The target is a pentapeptide repeat-containing protein from the green algal family Mamiellaceae, and the chain shown may be a single domain of it. Tandem five-residue repeats of this kind typically coil into a four-sided β-helix.

Target sequence: MVAGALTLTSCGPAAAEAGQKPPPVIDMPGGCTLEALDLFKDTRAKFSLEVGTGALPEAVLDLGGCDYSGQDLSGKILSGVIATGANFSNATLVGAEMSRAKGQDAIFTGADMRSVNAYEVNFGGSDLTNVDFDNAILTNARFGKGKGGEWAKLGGANWEGALLSSSDAQRVCENPTVDDYGKAILGCK

The binder is a 67-residue minibinder, and the first trial edits this sequence.

Starting binder sequence: SIDQSVKDLKIMVVDYAHKNGKPELFSFHNLSNKEFIEELKKWLEKQGDSEELKEIREKIEQIEKMQ

In silico complex, binder last:
Amino acid sequence: MVAGALTLTSCGPAAAEAGQKPPPVIDMPGGCTLEALDLFKDTRAKFSLEVGTGALPEAVLDLGGCDYSGQDLSGKILSGVIATGANFSNATLVGAEMSRAKGQDAIFTGADMRSVNAYEVNFGGSDLTNVDFDNAILTNARFGKGKGGEWAKLGGANWEGALLSSSDAQRVCENPTVDDYGKAILGCK
Amino acid sequence: SIDQSVKDLKIMVVDYAHKNGKPELFSFHNLSNKEFIEELKKWLEKQGDSEELKEIREKIEQIEKMQ
């Protein structure tokens, strides 16, 4: 009983001792199979739904080290996952639900992300070279620097039809890797 | 243009859906402009009033006046 007895136990990464335990982070049991991506999907979908209510997911799925290159992830529920370091190069993510995922330093090179729900996803430092964002939800998504300080790579990405506000678009324009075509679509100055 | 106004409405709806926990709206942006307006109006008939929904209804009226 930390809060009731003493305050000296406020040390350590269990910062949720002040009010609430953080959900456990779970590595991919049984490997990085497509079936394993369905683990806790109902809880992850609720997390996306209930963020305005303060609800927490049952667990956070960590996809680090997983290689999904070239695979079909269409319509998968990836909301709230940790995708740092995961490889989605040339994957099909059409219509996937990945709102609020942590995509820092992930590899999406050449991925088909048409119609993806990437609301509030952090793509900092990720490789998004040649990604197709046509009709994707990118509202409040971030495309800044990754954990090593490198910018997300946006060369060749398709922004046509992407849903972002003018303020979102101008934040993307701050990334120096946006090419001339992307600048025209996003309205960069 | 009508296309830009519908895009602006889609952004308003997406933001509303994520802030208010309305996952039934997450896929509405995939609809054609006509289908989007039709399905959004059907959904709105089942909702109460709020300032956010008032803005959405007003945007729909604005778009419909452009036709």

The site on the target combines a short helical stretch (Leu49, Gly52, Thr53) with a series of loops: Glu97 to Arg100, Ser115 to Tyr119, Asn135 to Asn140, and Leu163 to Ser165. It therefore offers greasy side chains (Leu49, Ile137, Leu163), an aromatic one (Tyr119) and many polar groups, notably Asn117 and Asn135. All structures here are models, and the direction of every change in binding is a computed prediction that no experiment has confirmed.

In the starting design, two binder helices face this site. On helix 1, Lys7, Lys10 and Ile11 pack against target Leu163, with Ile11 also touching Leu164 and Ser165. Val14 lies on Tyr119 and Ile137, Asp15 hydrogen-bonds to Tyr119, and His18 hydrogen-bonds to Asn117 while packing on Tyr119. On helix 2, Pro23 rests on Leu49, His29 packs on Ile137 and Leu163 and hydrogen-bonds to the backbone of Asn135, and Asn30 hydrogen-bonds to Asn135.

Trial 1 makes one edit on helix 1, His18→Phe. It is predicted to destabilize the complex strongly, and the starting design remains the best design so far. Phe18 still packs on target Tyr119 and adds Leu49, but the hydrogen bond to Asn117 is gone, as is the one between binder Asn30 and Asn135. A likely reason is that phenylalanine, being nonpolar, cannot replace histidine's polar contact with Asn117.

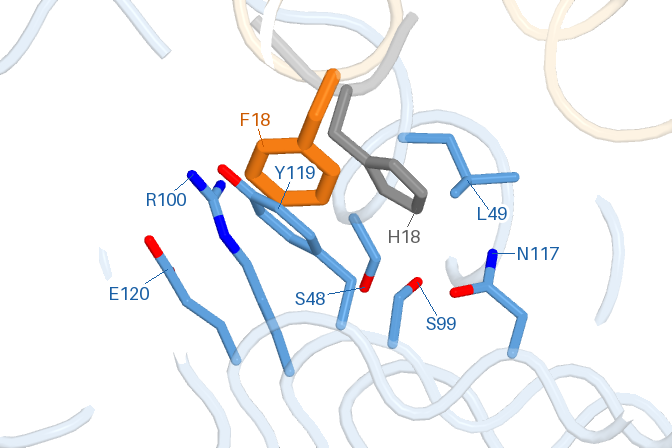
His18→Phe beside target residues Leu49, Asn117 and Tyr119, with the old side chain in gray, the new one in orange and the target's residues in blue. These views use one predicted model apiece and draw its polar contacts as dashes; the text goes by what most predictions agree on, which may be fewer bonds.

Trial 2 changes two helix 1 positions together, Ile11→Met + Asp15→Trp. Computed binding goes down sharply, so neither edit is kept. In the best design so far, Ile11 packs on Leu163, Leu164 and Ser165, and Asp15 hydrogen-bonds to Tyr119. The variant does not settle into a reliable docked model, so its new contacts cannot be read. Replacing a small, charged aspartate with a bulky, neutral tryptophan may contribute, but the pair does not show which edit does the harm.

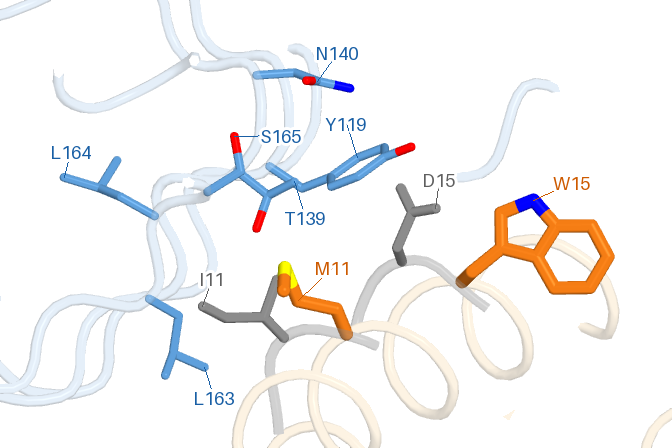
Ile11→Met + Asp15→Trp near target residues Tyr119, Leu163, Leu164 and Ser165.

Trial 3 joins Lys19→His, at the end of helix 1, to Pro23→Glu, at the start of helix 2. Predicted binding is essentially unchanged, and the best design so far stands. Lys19 had only marginal contact with Gly52 and Tyr119, and His19 is no better engaged, grazing Leu49, Arg100 and Tyr119. Glu23 loses most of proline's packing on Leu49. The binder also shifts in the model: Lys7 gains a hydrogen bond to the backbone of Leu164, while Asn30 loses its bond to Asn135. These gains and losses may roughly offset each other.

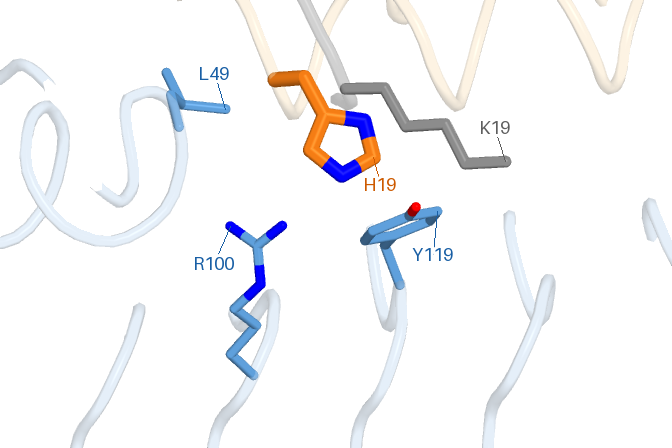
Lys19→His with target residues Leu49, Arg100 and Tyr119.

Trial 4 returns to helix 1 with Ile11→Ser + Asp15→Glu. The variant ranks level with the best design so far, which is retained. Ser11 gives up the packing on Leu163 and Leu164, but hydrogen-bonds to Thr139 and to the backbone of Ser165. Glu15 packs on Tyr119 without the hydrogen bond that Asp15 made. Elsewhere, Gln4 and Asp8 gain hydrogen bonds to Ser166, and Pro23 loses its packing on Leu49. New polar contacts plausibly make up for the lost greasy ones.

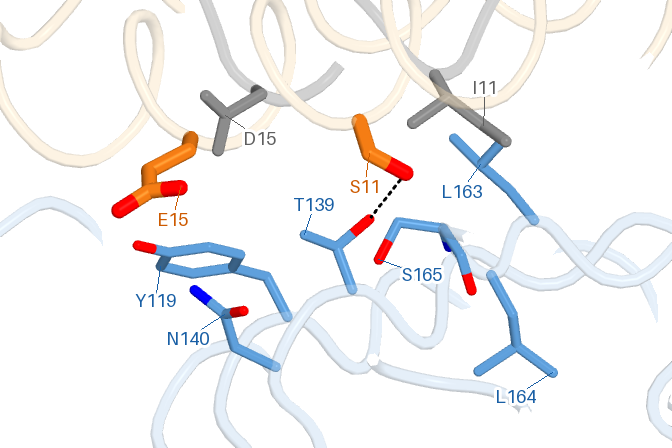
Ile11→Ser + Asp15→Glu facing target residues Tyr119, Thr139, Leu163 and Ser165.

Trial 5 edits both helices, Asp15→Phe + His29→Ile. A large predicted loss follows, and the pair is dropped. Before the change, Asp15 hydrogen-bonds to Tyr119, and His29 combines packing on Ile137 and Leu163 with a hydrogen bond to the backbone of Asn135. No trustworthy docked arrangement emerges for the variant. Both new side chains are nonpolar and cannot make those hydrogen bonds, which may matter, though the two effects cannot be separated.

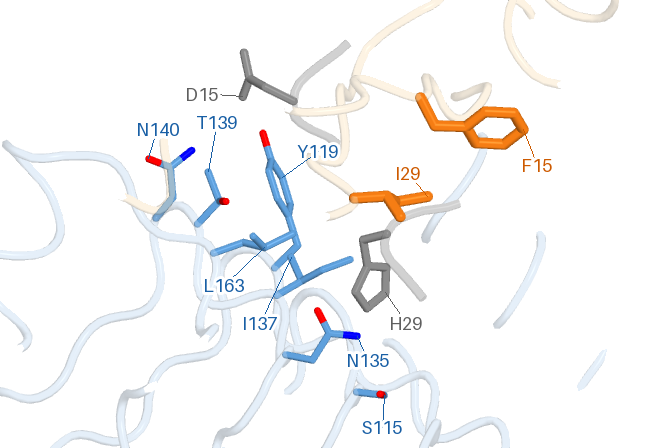
Asp15→Phe + His29→Ile, laid onto the earlier design's pose, near target residues Tyr119, Asn135, Ile137 and Leu163.

Trial 6 tests neighbors at the end of helix 1, His18→Gln + Lys19→Val. Predicted binding is weaker, and the best design so far does not change. Gln18 remains polar and packs on Leu49, Arg100 and Tyr119, but its hydrogen bond now goes to the backbone of Ser48 instead of to Asn117. Val19 only grazes Val51. His29 loses its packing on Leu163, and Asn30 its bond to Asn135. Glutamine lacks histidine's aromatic ring, which may make it a poorer partner for Tyr119.

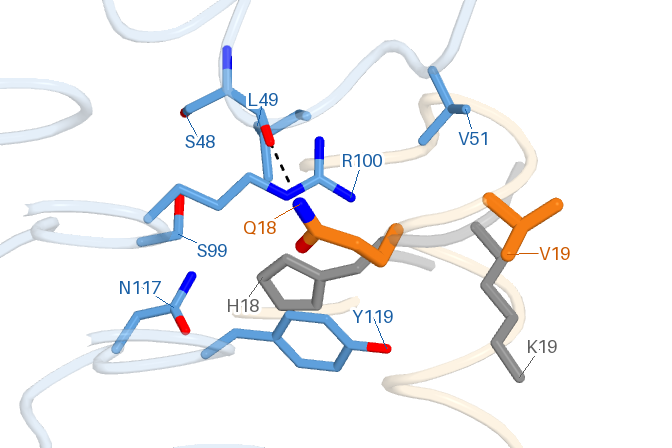
His18→Gln + Lys19→Val around target residues Ser48, Leu49, Asn117 and Tyr119.

Trial 7 places two rings on helix 1, Asp15→His + His18→Trp. The variant ranks far lower than the best design so far and is not carried forward. The edits replace the two residues that hydrogen-bond to Tyr119 and Asn117, and the model reaches no dependable docked position. Tryptophan is much larger than histidine, so crowding at position 18 is one possibility; the loss of aspartate's negative charge is confounded with it.

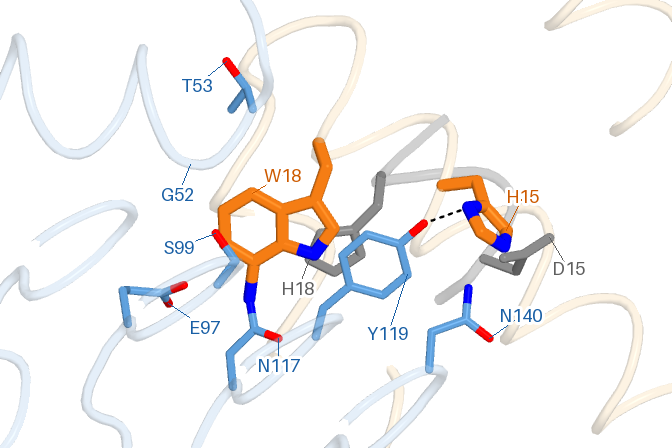
Asp15→His + His18→Trp near target residues Asn117, Tyr119 and Asn140.

Trial 8 introduces longer polar side chains on both helices, Ile11→Gln + His29→Arg. It is predicted to destabilize the complex by a wide margin, leaving the best design so far in place. Ile11 had packed on Leu163, Leu164 and Ser165, and His29 on Ile137 and Leu163. The variant's placement on the target is too uncertain to reveal what replaces those contacts. Putting polar or charged groups against these greasy residues is a plausible cost, shared in unknown proportion between the edits.

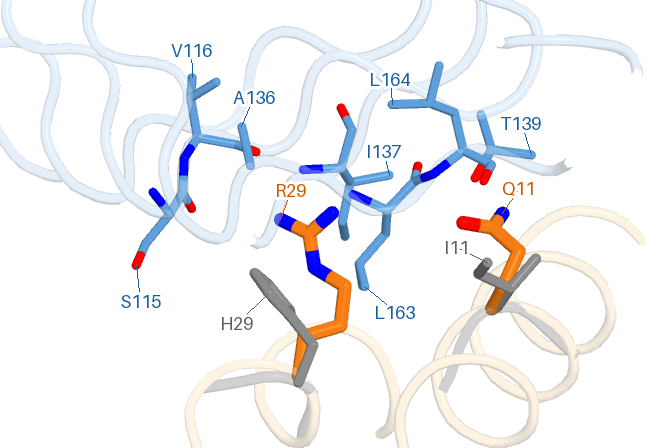
Ile11→Gln + His29→Arg, laid onto the earlier design's pose, near target residues Ile137, Leu163 and Leu164.

Trial 9 revisits position 18 with a partner on helix 2, His18→Phe + Phe26→Thr. Computed binding goes down, and both edits are discarded. Phe18 packs broadly, on Ser48, Leu49, Ser99, Asn117 and Tyr119, yet makes no hydrogen bond to Asn117. Thr26 packs on Leu49, where Phe26 had made only slight contacts. His29 gains a hydrogen bond to the backbone of Ser115, while Asn30 loses its bond to Asn135. Wider packing apparently does not compensate for the lost polar contacts.

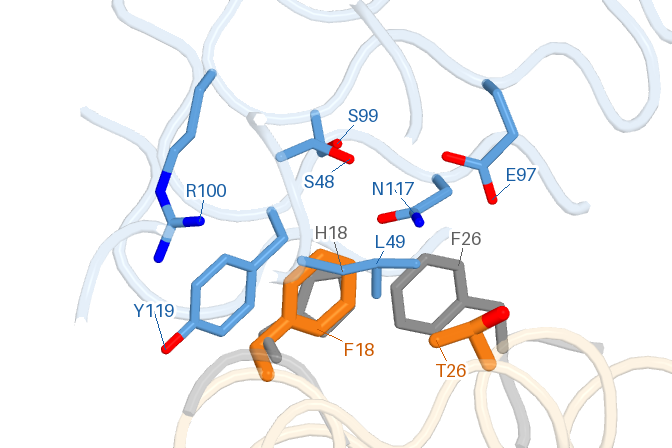
His18→Phe + Phe26→Thr among target residues Leu49, Glu97, Asn117 and Tyr119.

Trial 10 pairs His18→Asn with Lys22→Ser, in the loop between the helices. This brings a predicted loss, and the best design so far is still the starting one. Asn18 keeps both the hydrogen bond to Asn117 and the packing on Tyr119. Lys22 had only brushed Leu49, and Ser22 has no lasting contact. Asn30 again loses its bond to Asn135. The contacts at position 18 do not explain the result, although asparagine's smaller, non-aromatic side chain may pack less well.

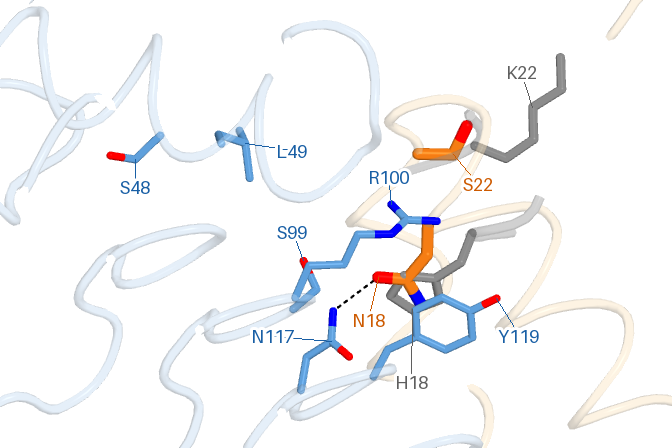
His18→Asn + Lys22→Ser with target residues Leu49, Asn117 and Tyr119.

Trial 11 puts two branched, greasy residues on helix 1, Ile11→Val + Asp15→Ile. Predicted binding is much weaker, and nothing is carried forward. Valine is a modest trim of isoleucine, whereas isoleucine at position 15 removes both the charge and the hydrogen bond to Tyr119. That second change looks the more disruptive, but only by inference, since the edits come together and the docked model is unreliable.

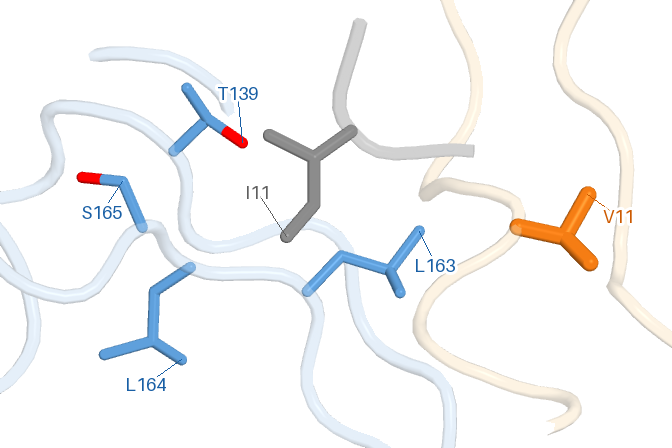
Ile11→Val, laid onto the earlier design's pose, near target residues Leu163, Leu164 and Ser165.

Trial 12 makes a single edit on helix 2, His29→Pro. It is predicted to stabilize the complex, and becomes the best design so far. Pro29 keeps the packing on Ile137 and Leu163 but gives up histidine's hydrogen bond to the backbone of Asn135. The hydrogen bond from Asn30 to Asn135 disappears too, while Phe26 now packs on Glu97. Compact, nonpolar proline seems to suit this greasy patch well enough to outweigh the lost polar contacts.

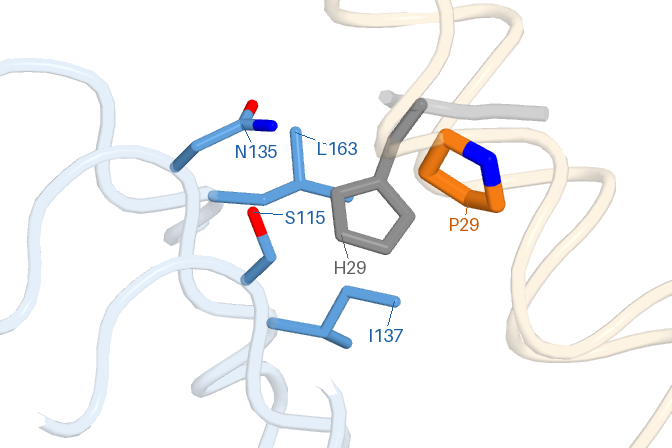
His29→Pro against target residues Asn135, Ile137 and Leu163.

Trial 13 builds on the Pro29 design with Asp15→Met + Phe26→Leu. The variant ranks lower, so Pro29 alone is retained. Met15 only skims Tyr119, Thr139 and Asn140, without aspartate's hydrogen bond. Phe26 packs on Leu49, Thr53 and Glu97 in the best design so far, whereas Leu26 makes slight contact with Asn117 and Ile137. Lys7 gains packing on Leu163. Leucine has no aromatic ring and may fill the space less fully, though Met15 could equally be responsible.

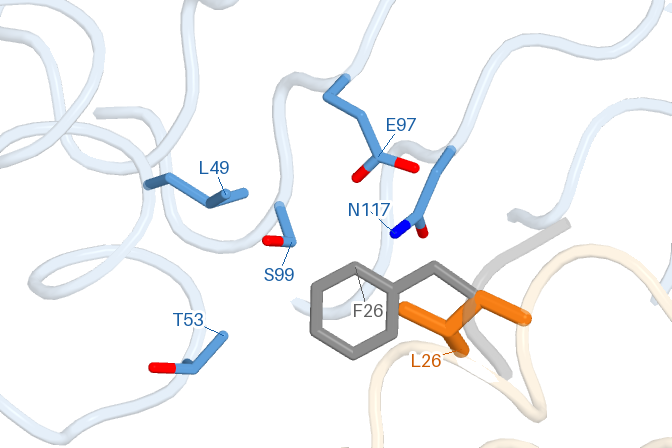
Phe26→Leu near target residues Leu49, Thr53, Glu97 and Asn117.

Trial 14 edits two loop positions away from the interface, Ser32→Glu + Asp49→Glu. Computed binding goes up, and both edits join Pro29 in the best design so far. None of the old or new side chains has a lasting contact with the target. The one recorded gain is Pro23 packing on Thr53. The contacts do not account for the improvement, and the pair leaves open which glutamate matters.

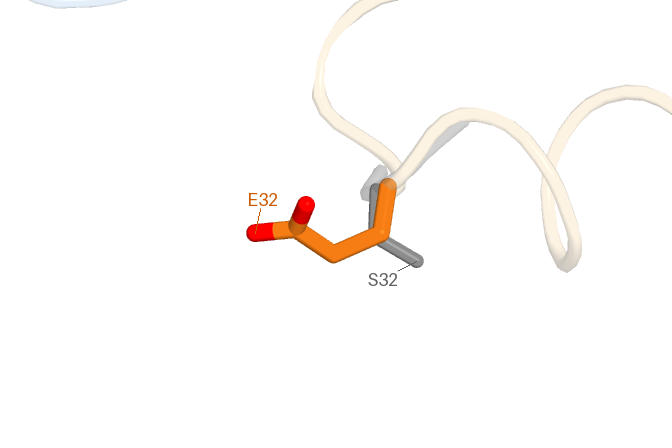
Ser32→Glu, with no target residue close enough to be drawn.

Trial 15 adds Gln4→Glu on helix 1 and Asn30→Gln on helix 2. The pair brings a further predicted gain and is carried forward. Position 4 has no steady target contact before or after. Asn30 packs on Ser115 and exchanges hydrogen bonds with Asn135, one from its own backbone and one from its side chain to the target's backbone. Gln30 hydrogen-bonds to the backbone of Ser115, Val116 and Asn135, and packs on Ser115, Asn135 and Ile137. Glutamine's longer amide side chain probably helps it reach more of the surface, but Glu4 may contribute.

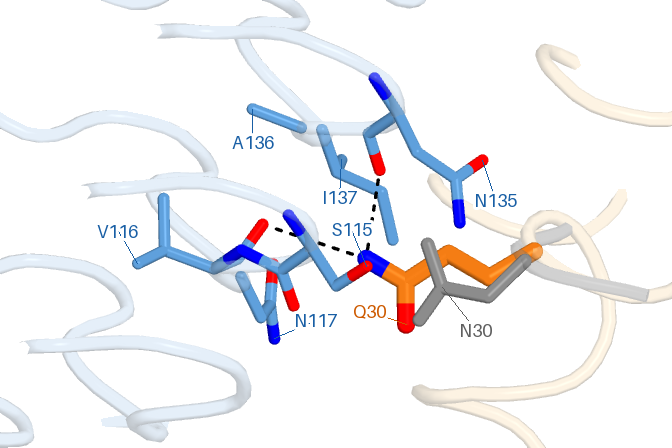
Asn30→Gln beside target residues Ser115, Val116, Asn135 and Ile137.

The overall best is the design from trial 15, which carries Gln4→Glu, His29→Pro, Asn30→Gln, Ser32→Glu and Asp49→Glu. It is predicted to bind far more strongly than the starting design, with a confidently modelled interface.

Final binder sequence: SIDESVKDLKIMVVDYAHKNGKPELFSFPQLENKEFIEELKKWLEKQGESEELKEIREKIEQIEKMQ

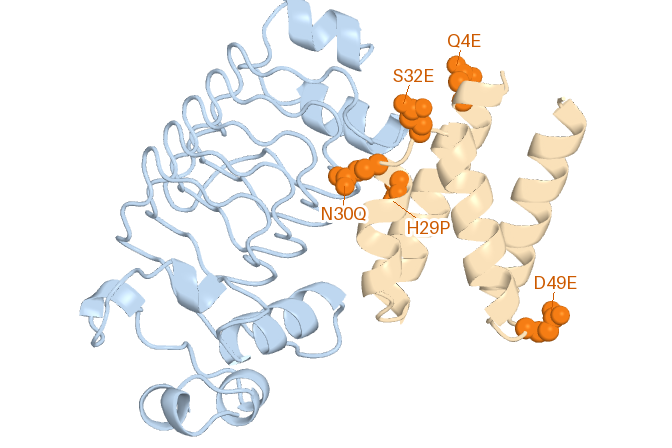
The whole final complex, with the target in pale blue, the binder in pale orange and the side chains that differ from the start as orange spheres.

What this target wants, as far as the predictions show, is a mixed surface. On helix 1, they favor histidine at position 18, against Asn117 and Tyr119: phenylalanine, glutamine, asparagine and tryptophan all rank lower, though only phenylalanine is tested alone. Position 15 favors an acidic side chain near Tyr119. Aspartate is best, glutamate holds level alongside Ser11, and the neutral or aromatic replacements all lose, each in company with another edit. Isoleucine suits position 11, against Leu163 and Ser165; serine is tolerated alongside Glu15, while methionine, glutamine and valine appear only in losing pairs. Lys7, Lys10 and Val14 also line the interface but are never varied.

On helix 2, the predictions favor compact, nonpolar proline at position 29, over Ile137 and Leu163, and a glutamine at position 30 that can hydrogen-bond to the backbone of the Ser115 and Asn135 loops. Phenylalanine at position 26, near Thr53 and Glu97, looks worth keeping, since threonine and leucine both appear in weaker pairs. Positions 19 and 23 seem more forgiving. Glutamates at positions 4, 32 and 49 accompany predicted gains that direct contacts do not explain. The main things to avoid are giving up the acidic group at position 15 and trading His18 for greasy bulk, since added packing there does not make up for lost polar contacts in these models.